Fitting an antibody to the strands of the Prp protease

A row of beta strands gives an antibody an awkward mix of things to hold. Greasy side chains need covering, the charged ones beside them need partners or water, and exposed backbone offers hydrogen bonds only at the right distance and angle. That was the problem posed by this site on Prp, a ribosomal processing cysteine protease from Pectinatus. All structures and binding effects described here are computed predictions that experiments would have to confirm.

The target sequence, possibly one domain of the protein: MIKITVIRNSAEKVMGLLIKGHSGTGAYGSDIVCAAVSALAQSVILSLTEHVKSKTDFDIRPGYLYLTLQDQPTEITEAVFSVALLGFREIKRNNPKNVTISNSRG

The starting antibody Fv, with its heavy and light variable domains: VH: QVQLVQSGAEVRKPGASVKVSCKASGDTSDTYITSWVRQAPGQGLEWMGSIIAVQDMTAYAQKFQGRVTITADESTSTAYMELSSLRSEDTAIYYCARAPIFGRSFGSWGKGTLVTVSS VL: DIQMTQSPSTLSASIGDRVTITCRASEGISNNLAWYQQKPGKAPKLLIYKADNLESGAPSRFSGSGSGTDFTLTISSLQPDDFATYYCQQQRLLRATFGGGTKLEIK

Residues are numbered sequentially along each chain, not by an antibody numbering scheme. Each trial made a swap in the best design so far and was compared with that design.

The first trial was heavy Q55D, in CDR-H2. The glutamine lay against the target's Lys3, Thr5 and Leu18, hydrogen bonding to Thr5 and to the backbone of Lys3 and Leu18. The swap ranked worse, and the variant could not be placed reliably on the target. Aspartate is shorter and its side chain cannot donate hydrogen bonds, so it probably could not reproduce the amide's network.

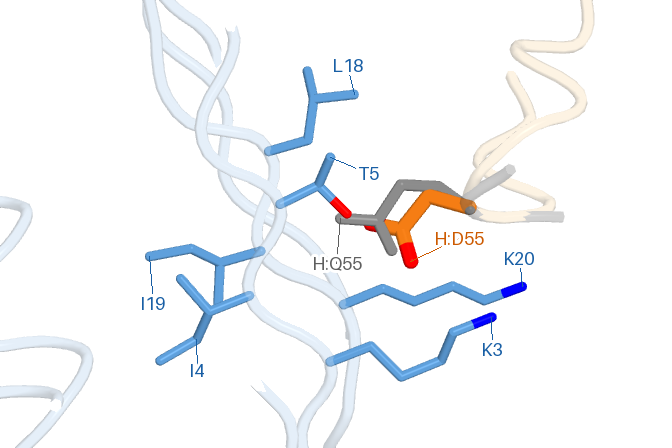
Heavy Q55D near target Lys3, Thr5 and Leu18, with the old side chain gray, the new one orange and the target's residues blue. The close-ups each come from a single predicted structure, whose polar contacts are dashed; the text follows the consensus of the predictions, so the two can differ.

Heavy Q55Y put an aromatic ring in place of that same glutamine and its hydrogen bonds. This ranked far worse, again with no dependable binding geometry. Taken together, the two swaps suggest that the spot suits a slender, neutral side chain that can both donate and accept hydrogen bonds.

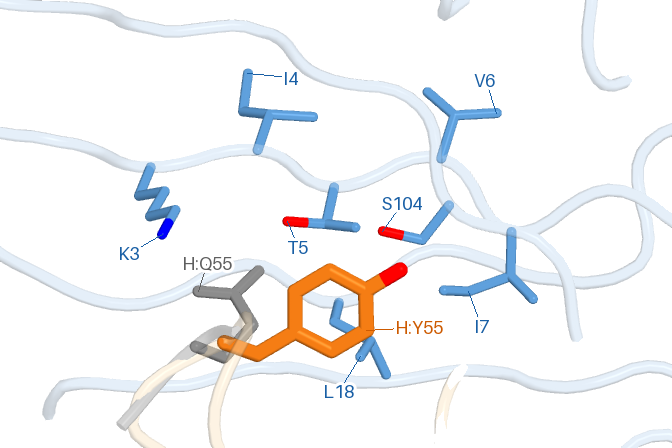
Heavy Q55Y laid onto the earlier design's pose, near target Lys3, Thr5, Ile7 and Leu18.

In CDR-L3, light R92H replaced an arginine that formed a salt bridge with target Asp57 and a hydrogen bond to the backbone of Phe58. The design ranked far worse, and its position on the target was uncertain. Histidine is shorter and mostly uncharged at neutral pH, which likely left it unable to stand in for either interaction.

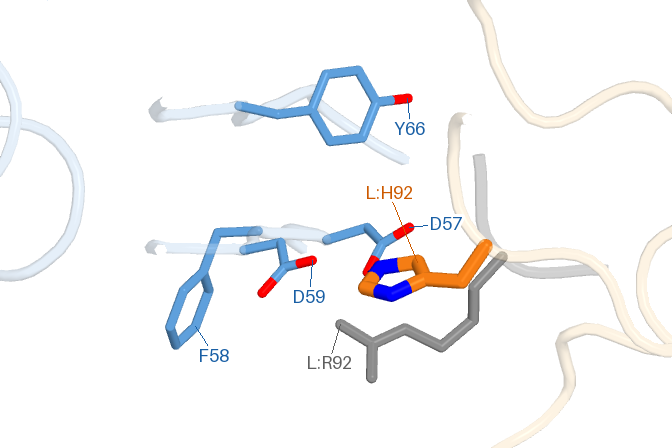
Light R92H with target Asp57, Phe58, Asp59 and Tyr66.

Heavy S29P changed a CDR-H1 serine that had no consistent contact with the target. It ranked worse, even though the proline came to rest against target Gly106. The contacts do not explain the loss, but proline restricts the backbone and may have strained the loop.

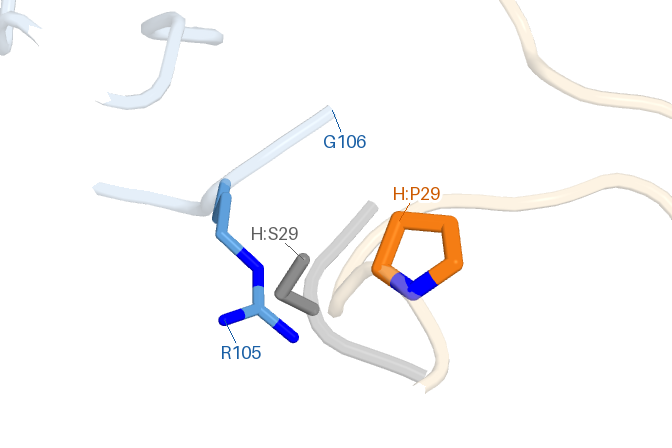
Heavy S29P near target Arg105 and Gly106, with the old binder laid onto the new pose.

Heavy I101L rearranged a CDR-H3 side chain that sat against the target's Ile7, Leu18 and Gly106. The variant ranked worse, and no trustworthy pose emerged. Leucine is as large and as greasy as isoleucine but branches farther from the backbone, so shape probably mattered here.

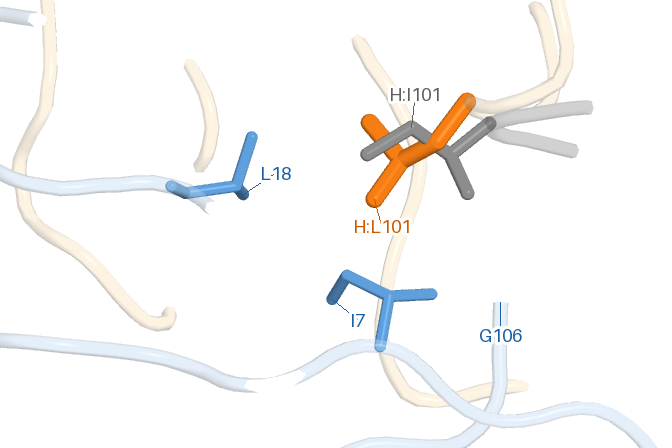
Heavy I101L with target Ile7, Leu18 and Gly106.

Heavy S29T added a methyl group to the serine that stood clear of the target. The ranking was about the same, and serine stayed. Threonine only grazed target Arg105, while heavy Ile101 lost touch with Gly106. This position seemed to tolerate another small polar residue without gaining from it.

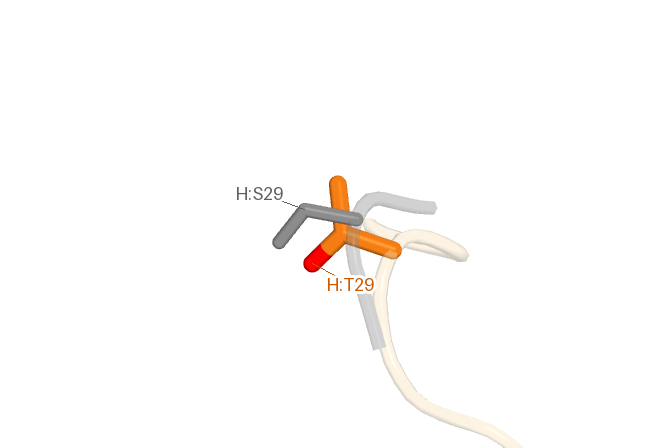
Heavy S29T, with no target residue close enough to be drawn.

Next came heavy F102L in CDR-H3, where phenylalanine covered the target's Ile7, Met15, Thr68 and Gly106. This ranked better and became the best design so far. Leucine touched the same residues, so the list of contacts does not account for the gain. A smaller, more flexible side chain may have settled into the patch more easily than a flat ring.

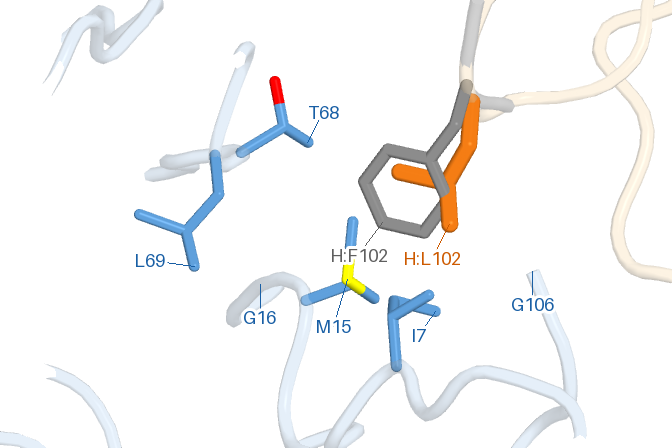
Heavy F102L with target Ile7, Met15, Thr68 and Gly106.

In the design carrying heavy Leu102, heavy Asp30 formed a salt bridge with target Arg105, and heavy D30E lengthened that acidic side chain. The ranking was essentially unchanged, so aspartate remained. Glutamate merely brushed Arg105 and Gly106, suggesting that this salt bridge, near the end of the target chain, contributed little.

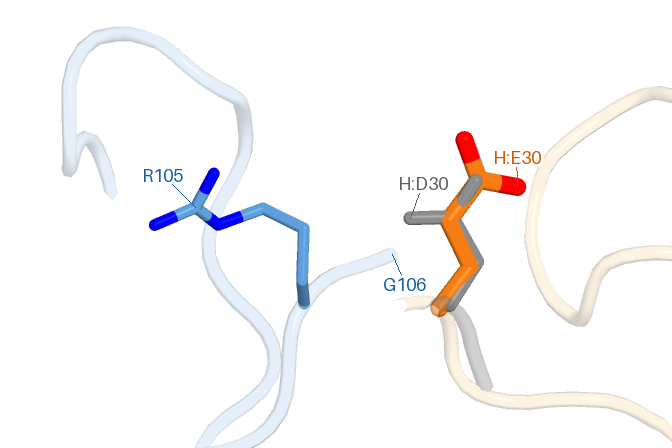
Heavy D30E with target Arg105 and Gly106.

Heavy I52W enlarged a CDR-H2 residue that rested on target Leu18. It ranked far worse. Tryptophan still touched Leu18, and new hydrogen bonds linked heavy Gln55 to target Lys20 and light Asn32 to target Asp57. However, heavy Thr31 lost its backbone-to-backbone bond with Arg105, and both heavy Val54 and heavy Gln55 lost their bonds to Lys3. The bulky ring probably pushed the heavy loops out of register with the strands.

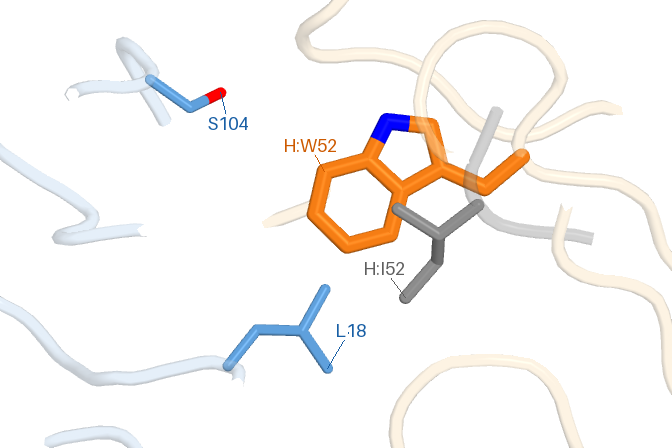
Heavy I52W with target Leu18 and Ser104.

Light N31D put a negative charge on a CDR-L1 position where asparagine had made no lasting target contact. The design ranked better, and the swap was carried forward alongside heavy F102L. Aspartate formed a salt bridge with target Lys55, and light Leu94 picked up contact with Tyr64. The added charge pair is the likeliest explanation, since it came with almost no change in size.

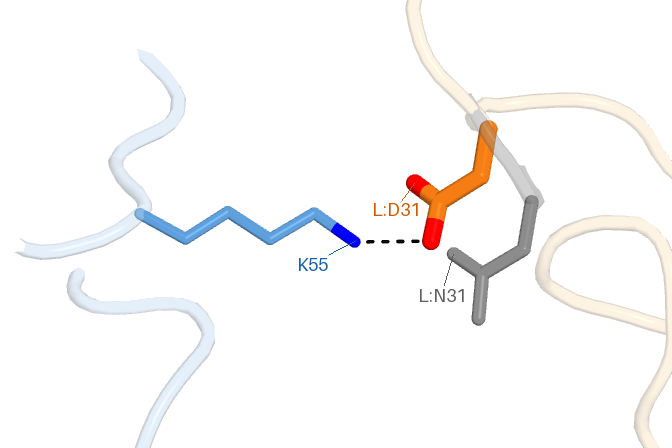
Light N31D with target Lys55.

Light D31Y then exchanged that aspartate, the partner of target Lys55, for tyrosine. The result ranked worse. The ring lay against Lys55 but offered it no opposite charge, and the salt bridge to target Asp57 passed from light Arg92 to light Lys50. With neutral residues both smaller and larger now tried against it, aspartate appeared to owe its advantage to charge.

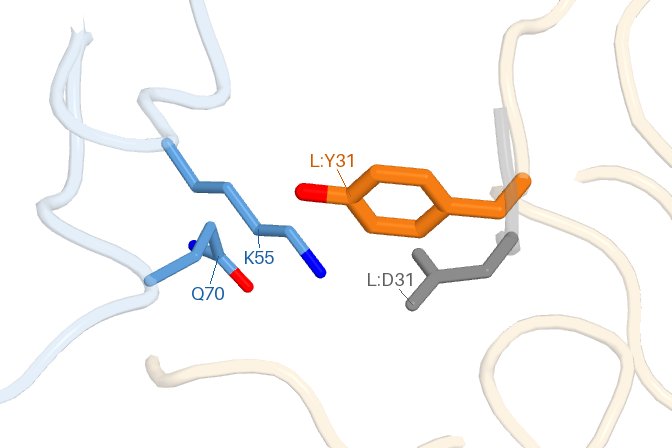
Light D31Y with target Lys55 and Gln70.

Light L93G removed a CDR-L3 side chain altogether. The leucine had leaned on target Tyr66, while its backbone hydrogen bonded to Asp57 and Tyr66. This variant ranked better and took over as the best design so far. Glycine kept the backbone bond to Asp57, heavy Ile52 and heavy Ile101 gained contact with Tyr66, and heavy Thr31 gained a hydrogen bond to target Ser104.

Removing the leucine may have let the heavy chain close in on Tyr66. That apparently outweighed the losses, for light Leu94 left target Tyr64 and light Arg92 gave up its interactions with Asp57 and Phe58. The arginine's contacts, which had looked important in the starting design, seemed dispensable in this arrangement.

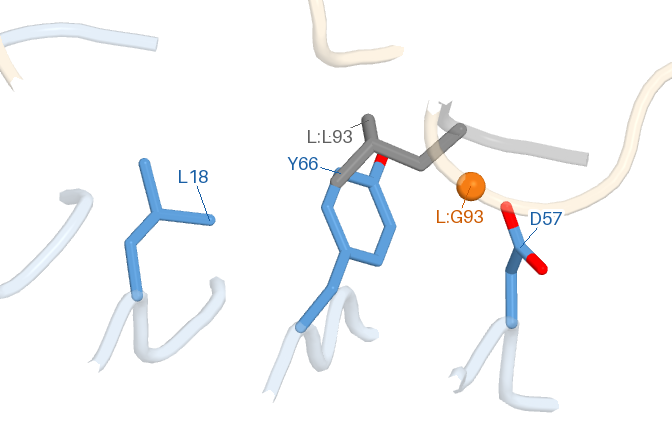
Light L93G with target Leu18, Asp57 and Tyr66.

Heavy I101V trimmed an isoleucine that by now touched the target's Ile7, Leu18, Tyr66, Thr68 and Gly106. It ranked worse. Valine reached only Ile7, so keeping the branch next to the backbone was evidently not enough. Considering the leucine result too, this position seemed to need both the length and the branching of isoleucine.

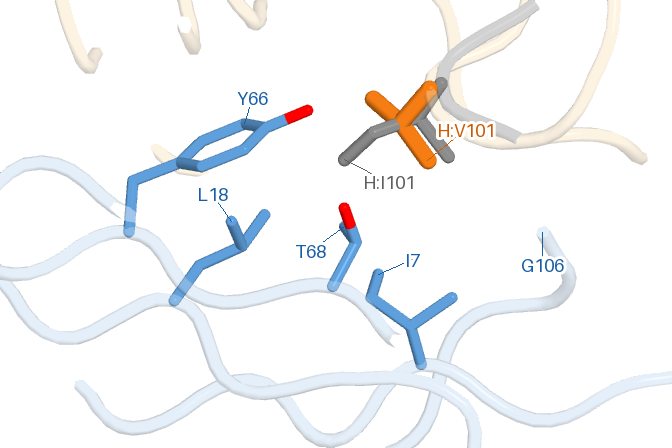
Heavy I101V with target Ile7, Leu18, Tyr66, Thr68 and Gly106.

Heavy M57I altered a CDR-H2 methionine that spanned target Leu18 and Tyr64. The swap ranked worse. Isoleucine kept Tyr64 but traded Leu18 for Lys20. Although heavy Gln55 regained contact with target Thr5, heavy Val54 lost its backbone bond to Lys3, heavy Asp30 left Gly106 and light Arg95 left Arg61. Methionine's long, unbranched chain probably reached Leu18 in a way the stiffer isoleucine could not.

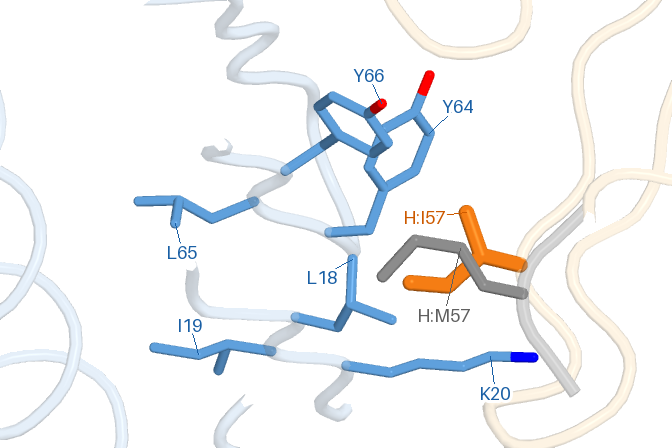
Heavy M57I with target Leu18, Lys20, Tyr64 and Tyr66.

Light G93Y placed a ring where glycine had contributed just a backbone hydrogen bond to target Asp57. The design ranked far worse. Tyrosine touched Asp57, Phe58, Asp59 and Tyr66 and hydrogen bonded to the Phe58 backbone, while heavy Asp30 and light Arg95 lost their contacts with target Gly106 and Arg61. Since glycine outranked both leucine and tyrosine, bulk here probably hindered the seating of the antibody as a whole, however many local contacts it made.

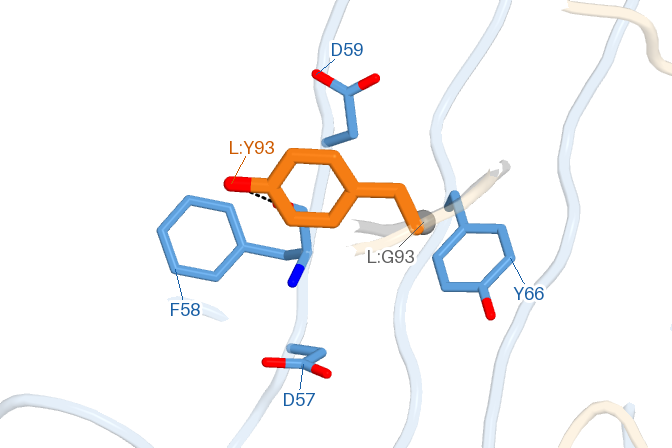
Light G93Y with target Asp57, Phe58, Asp59 and Tyr66.

The best design overall combined heavy F102L with light N31D/L93G. It ranked far better than the starting antibody, and its interface was predicted with confidence.

The final sequence: VH: QVQLVQSGAEVRKPGASVKVSCKASGDTSDTYITSWVRQAPGQGLEWMGSIIAVQDMTAYAQKFQGRVTITADESTSTAYMELSSLRSEDTAIYYCARAPILGRSFGSWGKGTLVTVSS VL: DIQMTQSPSTLSASIGDRVTITCRASEGISDNLAWYQQKPGKAPKLLIYKADNLESGAPSRFSGSGSGTDFTLTISSLQPDDFATYYCQQQRGLRATFGGGTKLEIK

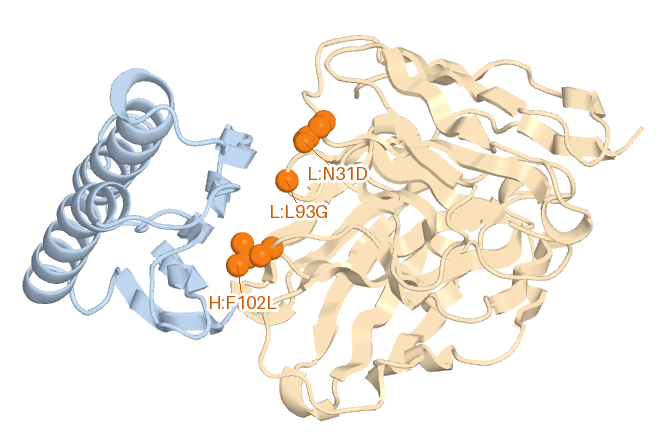
The final complex, with the target pale blue, the binder pale orange and side chains that differ from the start shown as orange spheres.

For this target, the predictions favor closely fitted, nonaromatic side chains over the hydrophobic surface formed by Ile7, Met15, Leu18, Tyr64 and Tyr66. In the heavy chain that means isoleucine at 52 and 101, methionine at 57 and leucine at 102. Beside that surface they favor heavy Gln55, whose amide bonds to target Thr5 and nearby backbone, along with the backbone bonds from heavy Val54 to Lys3 and heavy Thr31 to Arg105. Heavy Asp56 pairs with target Lys20 and light Lys50 bonds to Gln70, though neither was varied.

In the light chain, the predictions favor an acid at 31 facing target Lys55, and glycine at 93, which keeps a backbone bond to Asp57 and appears to leave room around Tyr66. They weigh against large rings at heavy 52 and 55 or light 31 and 93, aspartate at heavy 55, proline at heavy 29 and, at least beside light Leu93, histidine at light 92. Even modest changes of shape at heavy 57 and 101 are disfavored, and a new local contact is not expected to help if it unsettles the rest of the interface.